Interviewer: Which surface of the target does this antibody Fv cover? The target is a transcription regulator.

Target sequence: MSTDGTSDLLDLLGEARNREILAATSRETLSAKELSEECDVALSTIYRRVDEMVEHDLLVERTRIESDGSHHSVFDANVDRVGVDVGDGTIEVSLHVREDAAERFSRIWSHIRGT

Starting design: VH: QVQLVQSGAEVKKPGASVKVSCKASGYTFTRHAIHWVRQAPGQGLEWMGRINPKKGTAKYAPRLQDRVTMTRDTSTSTVYMELSSLRSEDTAVYYCARLGFFPRDNNSGKDYWGQGTTVTVSS VL: DVVMTQSPLSLPVTLGQPASISCKSSQSLLAGGHGYALNWFQQRPGQSPRRLIYKASSRDSGVPDRFSGSGSGTDFTLKISRVEAEDVGVYYCMQDLEYPDTFGQGTRLEIK

Modelled complex:
């Protein structure tokens, strides 16, 4: 049986730690290590959760280039509103993409997904 | 310039407690966790835990969790590590450390350590 | 707890020659699609530790390029391409994937 994308989104938002991650990344751009320290959870747990949240478009992952040429992932909230419509025997979830999500990142990453 | 300055050496008897301070400067104190690591004479490094200075919450190594308490004072940018029920095996140099965060500046790939605090537990 | 095992524990080297230190973890340190949560620290005699490498292969700011890290899964290596006198000290690997953070036993590097 395939996973229902609407159900997966609601399950993700139902977890307190995922909501904490989303809230923290709505205020500033954070690495997984910073989220681990902010949320008081192991780094392994953070990576699993952020990967799932990026897959479902709740977060956006960007690469920051350090002065030594190394690359590190950072995360921002991708959405500022989640709508849930209940009617006619179905539940539909809609995401409202933040208007400044792409503009909040460094100039190096202006085109992470090609618009 | 980021600096972590620790309190001075301590000599304690078994069963006492010790509280080591670590004063941070040169950065926004609440944005970076502080780790505590100790090193017994001639031994390797042991991670003791870390404190979230914004929330005041901490995560402790399971071996020590019954005896260690980490706190902070945001008004003085200082973290504290308290170890109770001291034993001779707790004789060590105790370090505080900030292990950098990458997205908040281009220099975040650098760690900072306190100078270490020698705690000697002897009868 | 994730056990970190270093070898060798003692490493005498001749100045200008390469050095290699092995670190093995009791479980994979893979952090999703984000590399490996494996760090290398140097502690010079009488000094606080200093991180050299994070994420298995990324050098910290100010670390000379003669230091390099590599490895995957459970097997990791720190290499020094040409040992200098200032490299004397103890080297530790450390994992920060799972609590508690854990260090290897240390490798003492000495000039012979």
């Amino acid at each position: 049986m395939s996973t229902d994308g609407t159900s997966d989104l609601l399950d993700l938002l139902g977890e307190a730690r995922n909501r904490e991650i989303l809230a923290a990344t709505s205020r500033e751009t954070l690495s997984a290590k910073e989220l681990s320290e902010e949320c008081d959870v192991a780094l392994s747990t953070i990576y699993r959760r952020v990967d799932e949240m990026v897959e479902h478009d709740l977060l956006v992952e960007r690469t920051r280039i350090e002065s030594d040429g190394s690359h590190h992932s950072v995360f921002d909230a991708n959405v500022d509103r989640v709508g849930v419509d209940v009617g006619d025997g179905t539940i539909e979830v809609s995401l409202h993409v933040r208007e400044d999500a792409a503009e909040r990142f460094s100039r190096i990453w202006s085109h992470i997904r090609g618009t | 310039q980021v600096q972590l300055v620790q309190s001075g050496a301590e000599v304690k008897k078994p069963g006492a407690s010790v509280k080591v301070s670590c004063k941070a400067s040169g950065y926004t104190f609440t944005r970076h966790a502080i780790h505590w690591v100790r090193q017994a004479p001639g031994q390797g490094l042991e991670w003791m835990g870390r404190i979230n200075p914004k929330k005041g919450t901490a995560k402790y190594a399971p071996r020590l969790q019954d005896r260690v308490t980490m706190t902070r004072d945001t008004s003085t940018s200082t973290v504290y590590m308290e170890l109770s029920s001291l034993r001779s095996e707790d004789t060590a140099v105790y370090y505080c450390a900030r292990l950098g965060f990458f997205p908040r500046d281009n220099n975040s790939g650098k760690d900072y350590w306190g100078q270490g605090t020698t705690v000697t537990v002897s009868s | 707890d994730v056990v970190m095992t270093q070898s060798p524990l003692s490493l005498p080297v001749t100045l200008g020659q390469p050095a290699s230190i092995s670190c093995k973890s009791s479980q994979s340190l893979l952090a999703g699609g984000h590399g490996y949560a494996l760090n290398w620290f140097q502690q010079r005699p009488g000094q606080s530790p200093r991180r050299l490498i994070y994420k298995a292969s990324s050098r910290d700011s100010g670390v000379p390029d003669r230091f390099s890290g590599s490895g995957s899964g459970t097997d990791f290596t720190l290499k020094i391409s040409r040992v200098e006198a200032e490299d004397v000290g103890v080297y530790y690997c450390m994992q920060d994937l799972e609590y508690p953070d854990t260090f290897g036993q240390g490798t003492r590097l000495e000039i012979k």

Designer: It covers a largely acidic patch of helices and loops, plus neighbouring strands. The heavy chain meets target Glu28, Glu34, Glu37, Glu38 and Asp40, while the light chain reaches target Lys33, Ser44 and Tyr47. Numbering is sequential along each chain. All structures and outcomes here come from computation, and none is measured.

Interviewer: The first step pairs heavy-chain N52H with light-chain H34Y. What happens?

Designer: Heavy-chain Asn52 hydrogen-bonds to the backbone of target Glu37 and Glu38, and light-chain His34 rests against target Tyr47 and bonds to Asp51. Predicted affinity is far lower than for the start. The variant has no reliable pose. Larger rings may disrupt these polar contacts, but the blame cannot be divided between the edits.

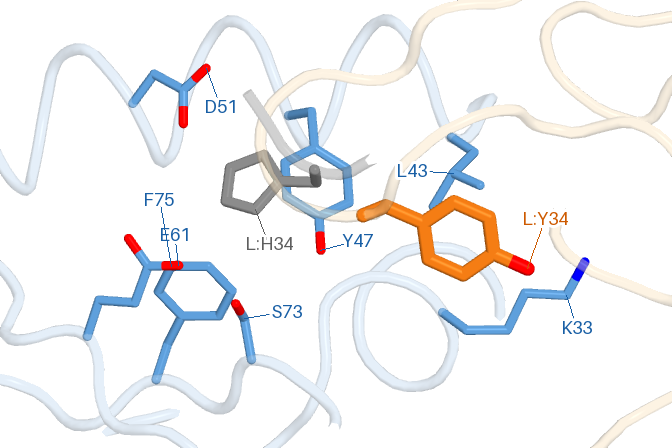
Light-chain H34Y, with the old side chain gray, the new one orange and target residues, including Tyr47 and Asp51, blue. In every panel, a dashed line is a polar contact in that particular model; the text follows the consensus of the predictions, so the two can differ.

Interviewer: What about light-chain E98G?

Designer: Light-chain Glu98 hydrogen-bonds to target Ser44. With glycine, predicted affinity is lower, so the start remains the running best. The new pose is uncertain, but glycine cannot offer a side-chain bond and may also loosen the loop.

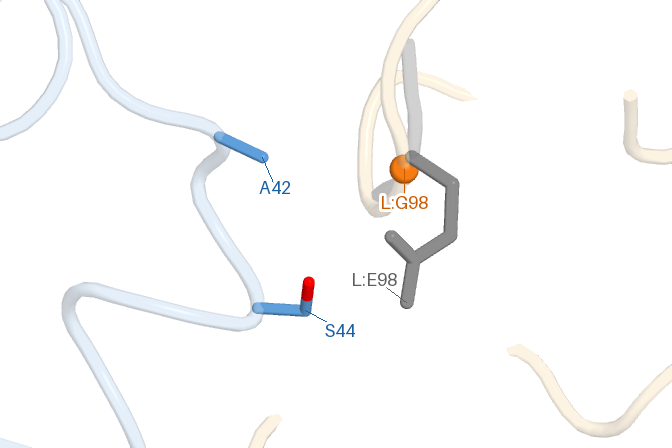
Light-chain E98G beside target Ala42 and Ser44.

Interviewer: And heavy-chain F102Q, in CDR-H3?

Designer: Heavy-chain Phe102 lies against target Glu66 and His72. Predicted affinity is about the same, and the edit is not kept. Glutamine leans on target Glu34 instead, which suggests that the ring's contacts are replaceable.

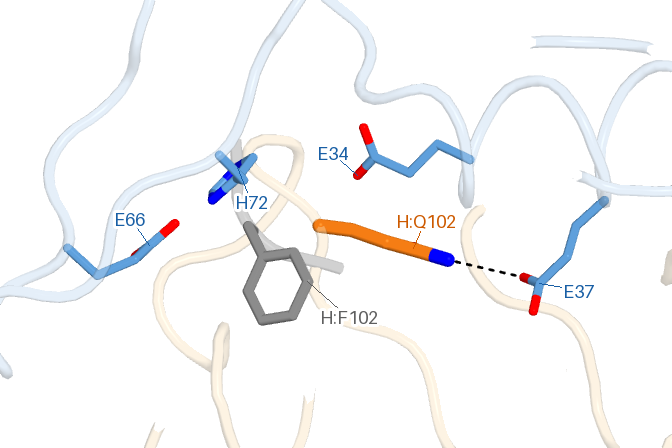
Heavy-chain F102Q with target Glu34, Glu66 and His72.

Interviewer: How does heavy-chain N52H fare alongside heavy-chain P103Q?

Designer: Heavy-chain Asn52 bonds to the target backbone as before, while Pro103 sits against target Ser31 and Glu34 and makes a backbone hydrogen bond to Arg64. The pair lowers predicted affinity and is dropped. No dependable pose emerges. Losing proline could relax CDR-H3, though the histidine could equally be responsible.

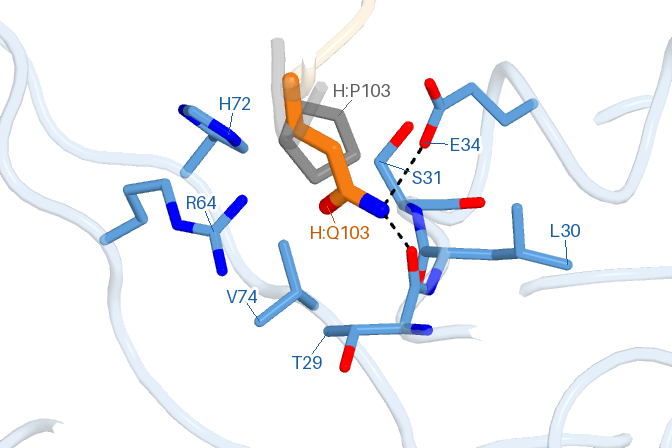
Heavy-chain P103Q among target Ser31, Glu34 and Arg64.

Interviewer: What does heavy-chain K54F do?

Designer: Heavy-chain Lys54 forms a salt bridge with target Glu38 but also lies near the like charge of Arg27. Predicted affinity hardly moves, so lysine stays. Phenylalanine makes no lasting contact, and heavy-chain Ala33 loses its backbone bond to target Glu37. Removing a repulsion may offset the lost attractions.

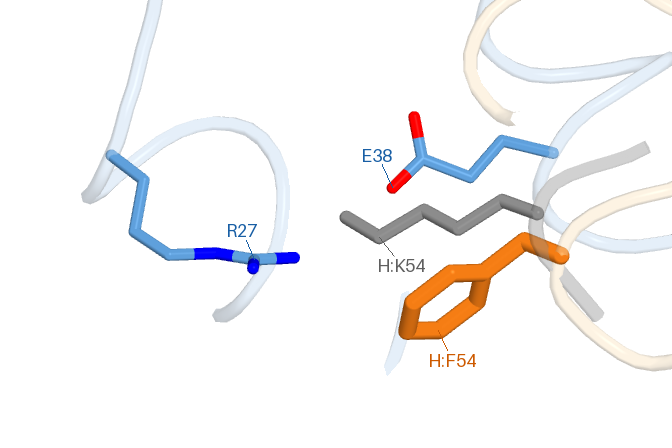
Heavy-chain K54F near target Arg27 and Glu38.

Interviewer: And heavy-chain D105L?

Designer: Heavy-chain Asp105 has no consistent contact with the target. Predicted affinity is much lower with leucine, and the variant cannot be placed with confidence. The contacts do not explain this, although the aspartate might help shape CDR-H3. The start is still the running best.

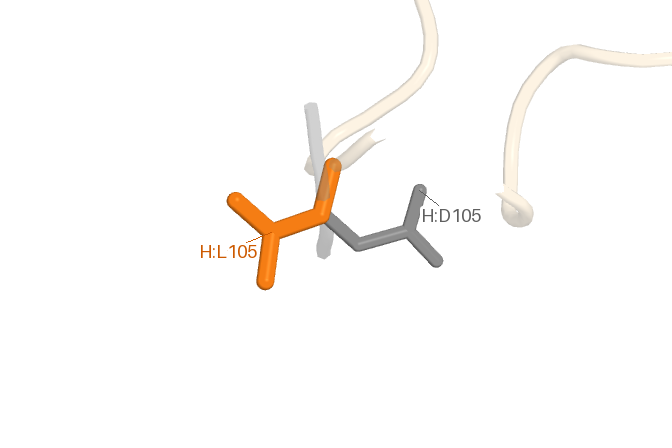
Heavy-chain D105L, with no target residue close enough to draw.

Interviewer: What comes of heavy-chain F102G?

Designer: This removes the ring lying against target Glu66 and His72. Predicted affinity is far higher, making this variant the running best. Glycine only grazes target Ser31, Glu34 and His72, but contacts shift elsewhere. Heavy-chain Arg50 gains hydrogen bonds to target Ser36 and the Val41 backbone, while losing its salt bridge to Asp40 and approaching the positive Lys33. Heavy-chain Ala33 loses its backbone bond to target Glu37. Since glutamine brought no gain, glycine's small size or backbone freedom probably lets the interface settle differently.

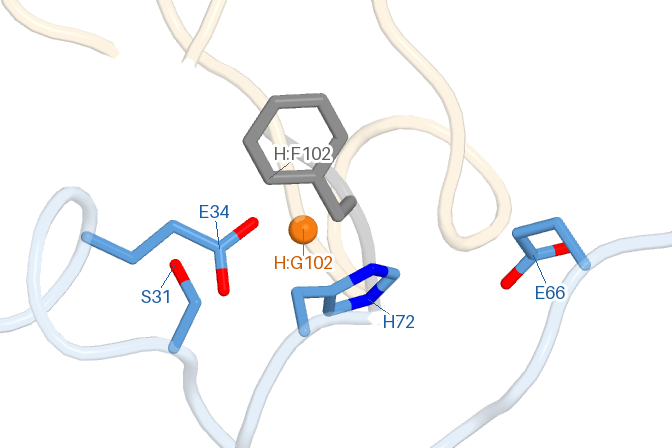
Heavy-chain F102G with target Ser31, Glu34, Glu66 and His72.

Interviewer: With that carried forward, what about heavy-chain N106E?

Designer: Heavy-chain Asn106 has no regular partner on the target. Predicted affinity is essentially unchanged, and asparagine stays. Glutamate finds no partner either, which probably explains the indifference.

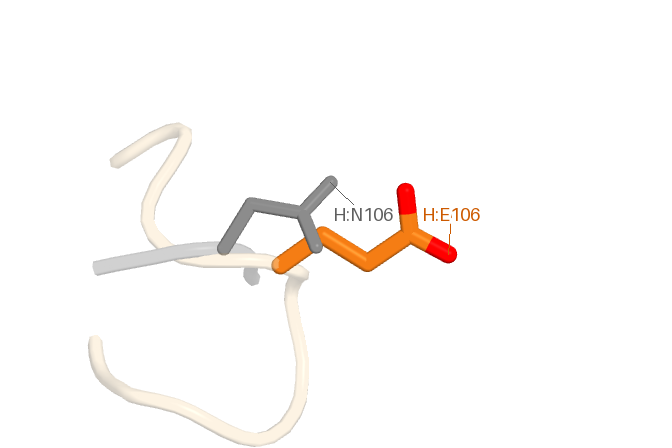
Heavy-chain N106E, with no target residue within drawing range.

Interviewer: The next step combines heavy-chain G100R and light-chain E98Q. How does it compare?

Designer: Heavy-chain Gly100 just brushes target Glu37, and light-chain Glu98 bonds to target Ser44. Predicted affinity falls far below the running best. Glutamine keeps the Ser44 bond, and arginine bonds to target His72. Packing also appears between heavy-chain Arg104 and target Glu28, and between light-chain Tyr54 and target His72. Added contacts therefore need not help. Arginine's bulk may strain the loop, but neither edit is isolated.

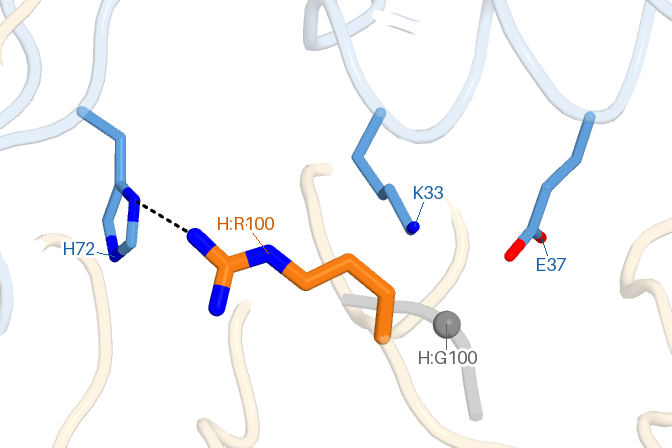
Heavy-chain G100R near target Lys33, Glu37 and His72.

Interviewer: And light-chain A31I?

Designer: Light-chain Ala31 rests on target Tyr47. Predicted affinity stays level, so alanine is retained. Isoleucine touches the same ring, and its extra bulk apparently adds little.

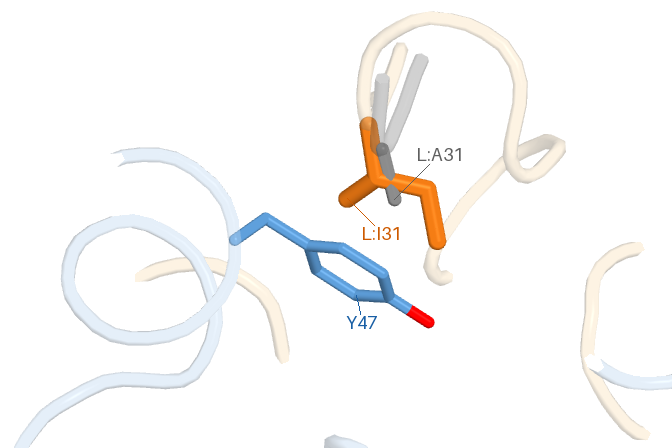
Light-chain A31I beside target Tyr47.

Interviewer: What about heavy-chain N52V with light-chain Y99K?

Designer: In the running best, heavy-chain Asn52 bonds to the backbone of target Glu37 and Glu38, and both touches and bonds to Asp40. Light-chain Tyr99 covers target Val41 and Ala42. Predicted affinity is far lower, and neither edit is kept. There is no trustworthy pose, but valine lacks the hydrogen-bonding amide and lysine is a poor match for a nonpolar patch, so either could contribute.

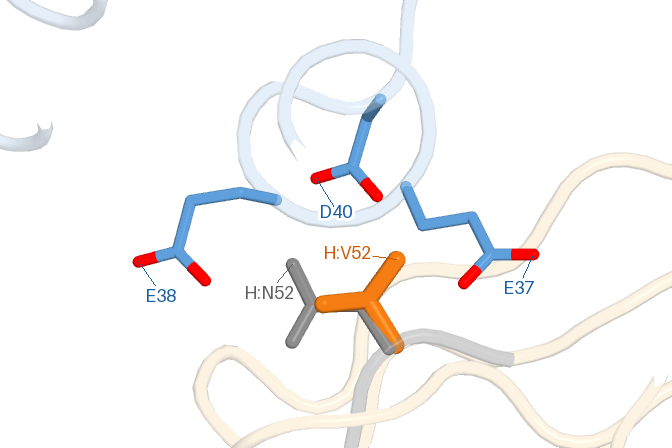
Heavy-chain N52V, laid onto the earlier design's pose, with target Glu37, Glu38 and Asp40.

Interviewer: How does heavy-chain F101Y do?

Designer: Heavy-chain Phe101 lies against target Lys33 and makes a backbone hydrogen bond to Ser31. Tyrosine gives higher predicted affinity and joins F102G in the running best. The same contacts persist, so they do not explain the gain. The hydroxyl may simply suit these polar surroundings.

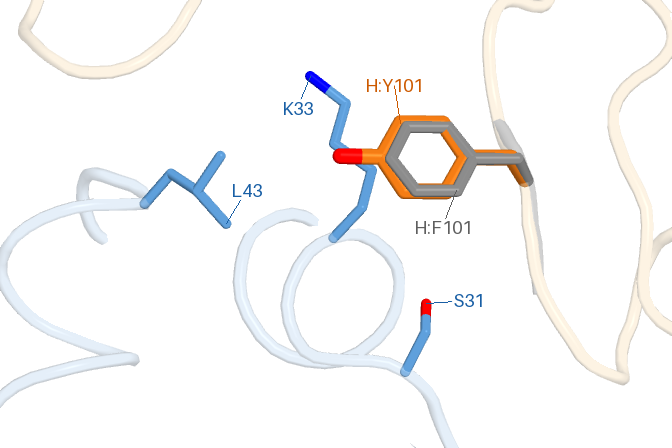
Heavy-chain F101Y with target Ser31, Lys33 and Leu43.

Interviewer: And heavy-chain G109I together with light-chain R59H?

Designer: Heavy-chain Gly109 has no stable target contact, and light-chain Arg59 only skims target Asp68. Predicted affinity is higher, and both edits are carried forward. Isoleucine lightly touches target Glu66, while histidine settles against Asp68 with a backbone hydrogen bond. Heavy-chain Pro103 gains packing against target Ser31 and Arg64, as does light-chain Tyr54 against target His72, though light-chain His34 loses a bond to target Glu61. A closer fit around the strands may be the reason, with the credit belonging to the pair.

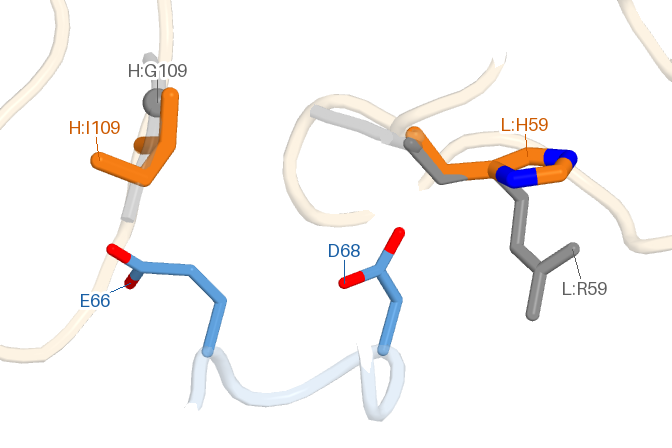
Light-chain R59H and heavy-chain G109I with target Glu66 and Asp68.

Interviewer: What does heavy-chain N106E do on this background?

Designer: Heavy-chain Asn106 now grazes target Arg64. There is no real change in predicted affinity, and the edit is left out. Glutamate holds no lasting contact, so a nearby positive charge does not guarantee a salt bridge.

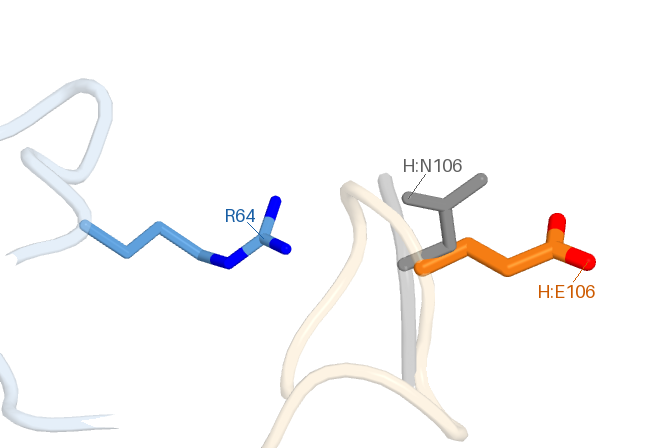
Heavy-chain N106E near target Arg64.

Interviewer: And heavy-chain G102N?

Designer: Heavy-chain Gly102 makes only glancing contact with target Ser31 and Glu34. Asparagine lowers predicted affinity sharply, so glycine stays. The new residue bonds to target Glu34 and presses against it and His72, and light-chain His34 regains its bond to target Glu61. However, heavy-chain Tyr101 loses its backbone bond to target Ser31, and heavy-chain Arg50 lets go of the target Val41 backbone while moving away from Lys33. As with phenylalanine and glutamine, a side chain here seems to prevent the fit that glycine allows.

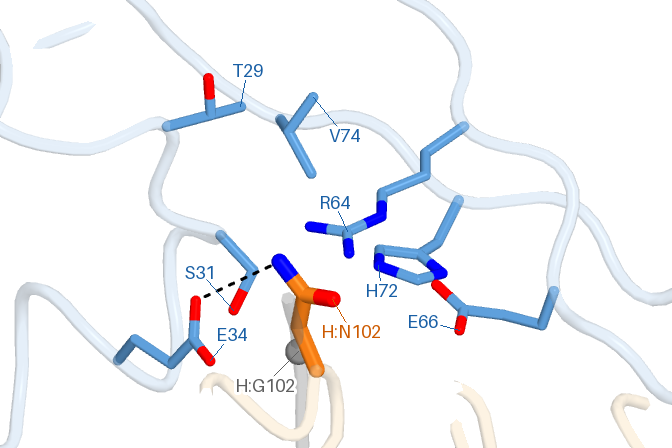
Heavy-chain G102N among target Ser31, Glu34 and His72.

Interviewer: What happens with heavy-chain R31Y?

Designer: Heavy-chain Arg31 forms a salt bridge with target Glu28. Predicted affinity is much lower, and arginine is kept. Tyrosine makes a backbone hydrogen bond to target Lys33 instead, and heavy-chain Arg50 loses its bond to the target Val41 backbone. The charge pair probably helps position the antibody.

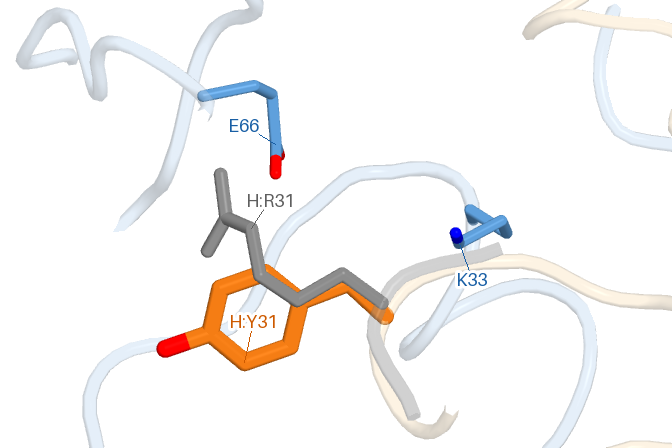
Heavy-chain R31Y, with the old binder laid onto the new pose, near target Lys33 and Glu66.

Interviewer: Which design comes out best overall?

Designer: The one carrying heavy-chain F101Y, F102G and G109I with light-chain R59H. Its predicted affinity is far higher than the start's, and its interface is modelled with confidence.

Final design: VH: QVQLVQSGAEVKKPGASVKVSCKASGYTFTRHAIHWVRQAPGQGLEWMGRINPKKGTAKYAPRLQDRVTMTRDTSTSTVYMELSSLRSEDTAVYYCARLGYGPRDNNSIKDYWGQGTTVTVSS VL: DVVMTQSPLSLPVTLGQPASISCKSSQSLLAGGHGYALNWFQQRPGQSPRRLIYKASSHDSGVPDRFSGSGSGTDFTLKISRVEAEDVGVYYCMQDLEYPDTFGQGTRLEIK

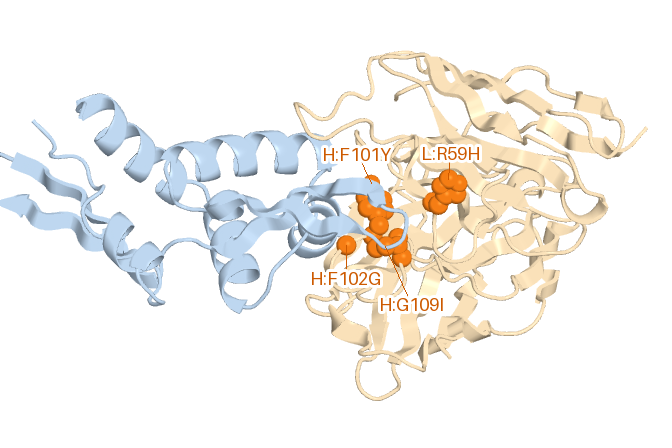
The whole final complex, with the target pale blue, the binder pale orange and side chains that differ from the start as orange spheres.

Interviewer: So what does this target want from a binder?

Designer: The predictions favor positive side chains facing its acidic patch: heavy-chain Arg31 at target Glu28, heavy-chain Arg104 at target Glu28 and Glu38, and heavy-chain Lys55 at target Glu20 and Asp40. Heavy-chain Arg50 and Asn52 supply hydrogen bonds to the target backbone. In CDR-H3, the clearest preference is for Gly102, flanked by the aromatic Tyr101 against target Lys33 and a closely packed Pro103.

On the light chain, the favored design pairs Asp96 with target Lys33, keeps a hydrogen-bonding side chain at position 98 for target Ser44, and places the rings of His34 and Tyr99 on target Tyr47 and Ala42. Light-chain His59 and heavy-chain Ile109 are supported only as a pair.

The predictions argue against phenylalanine, glutamine or asparagine at heavy-chain position 102, and against heavy-chain R31Y, heavy-chain D105L and light-chain E98G. Replacing heavy-chain Asn52, Gly100 or Pro103, or light-chain His34 or Tyr99, also looks risky, though that evidence comes only from combined edits. Overall, they favor matched charges and room for CDR-H3 to settle over simply adding contacts.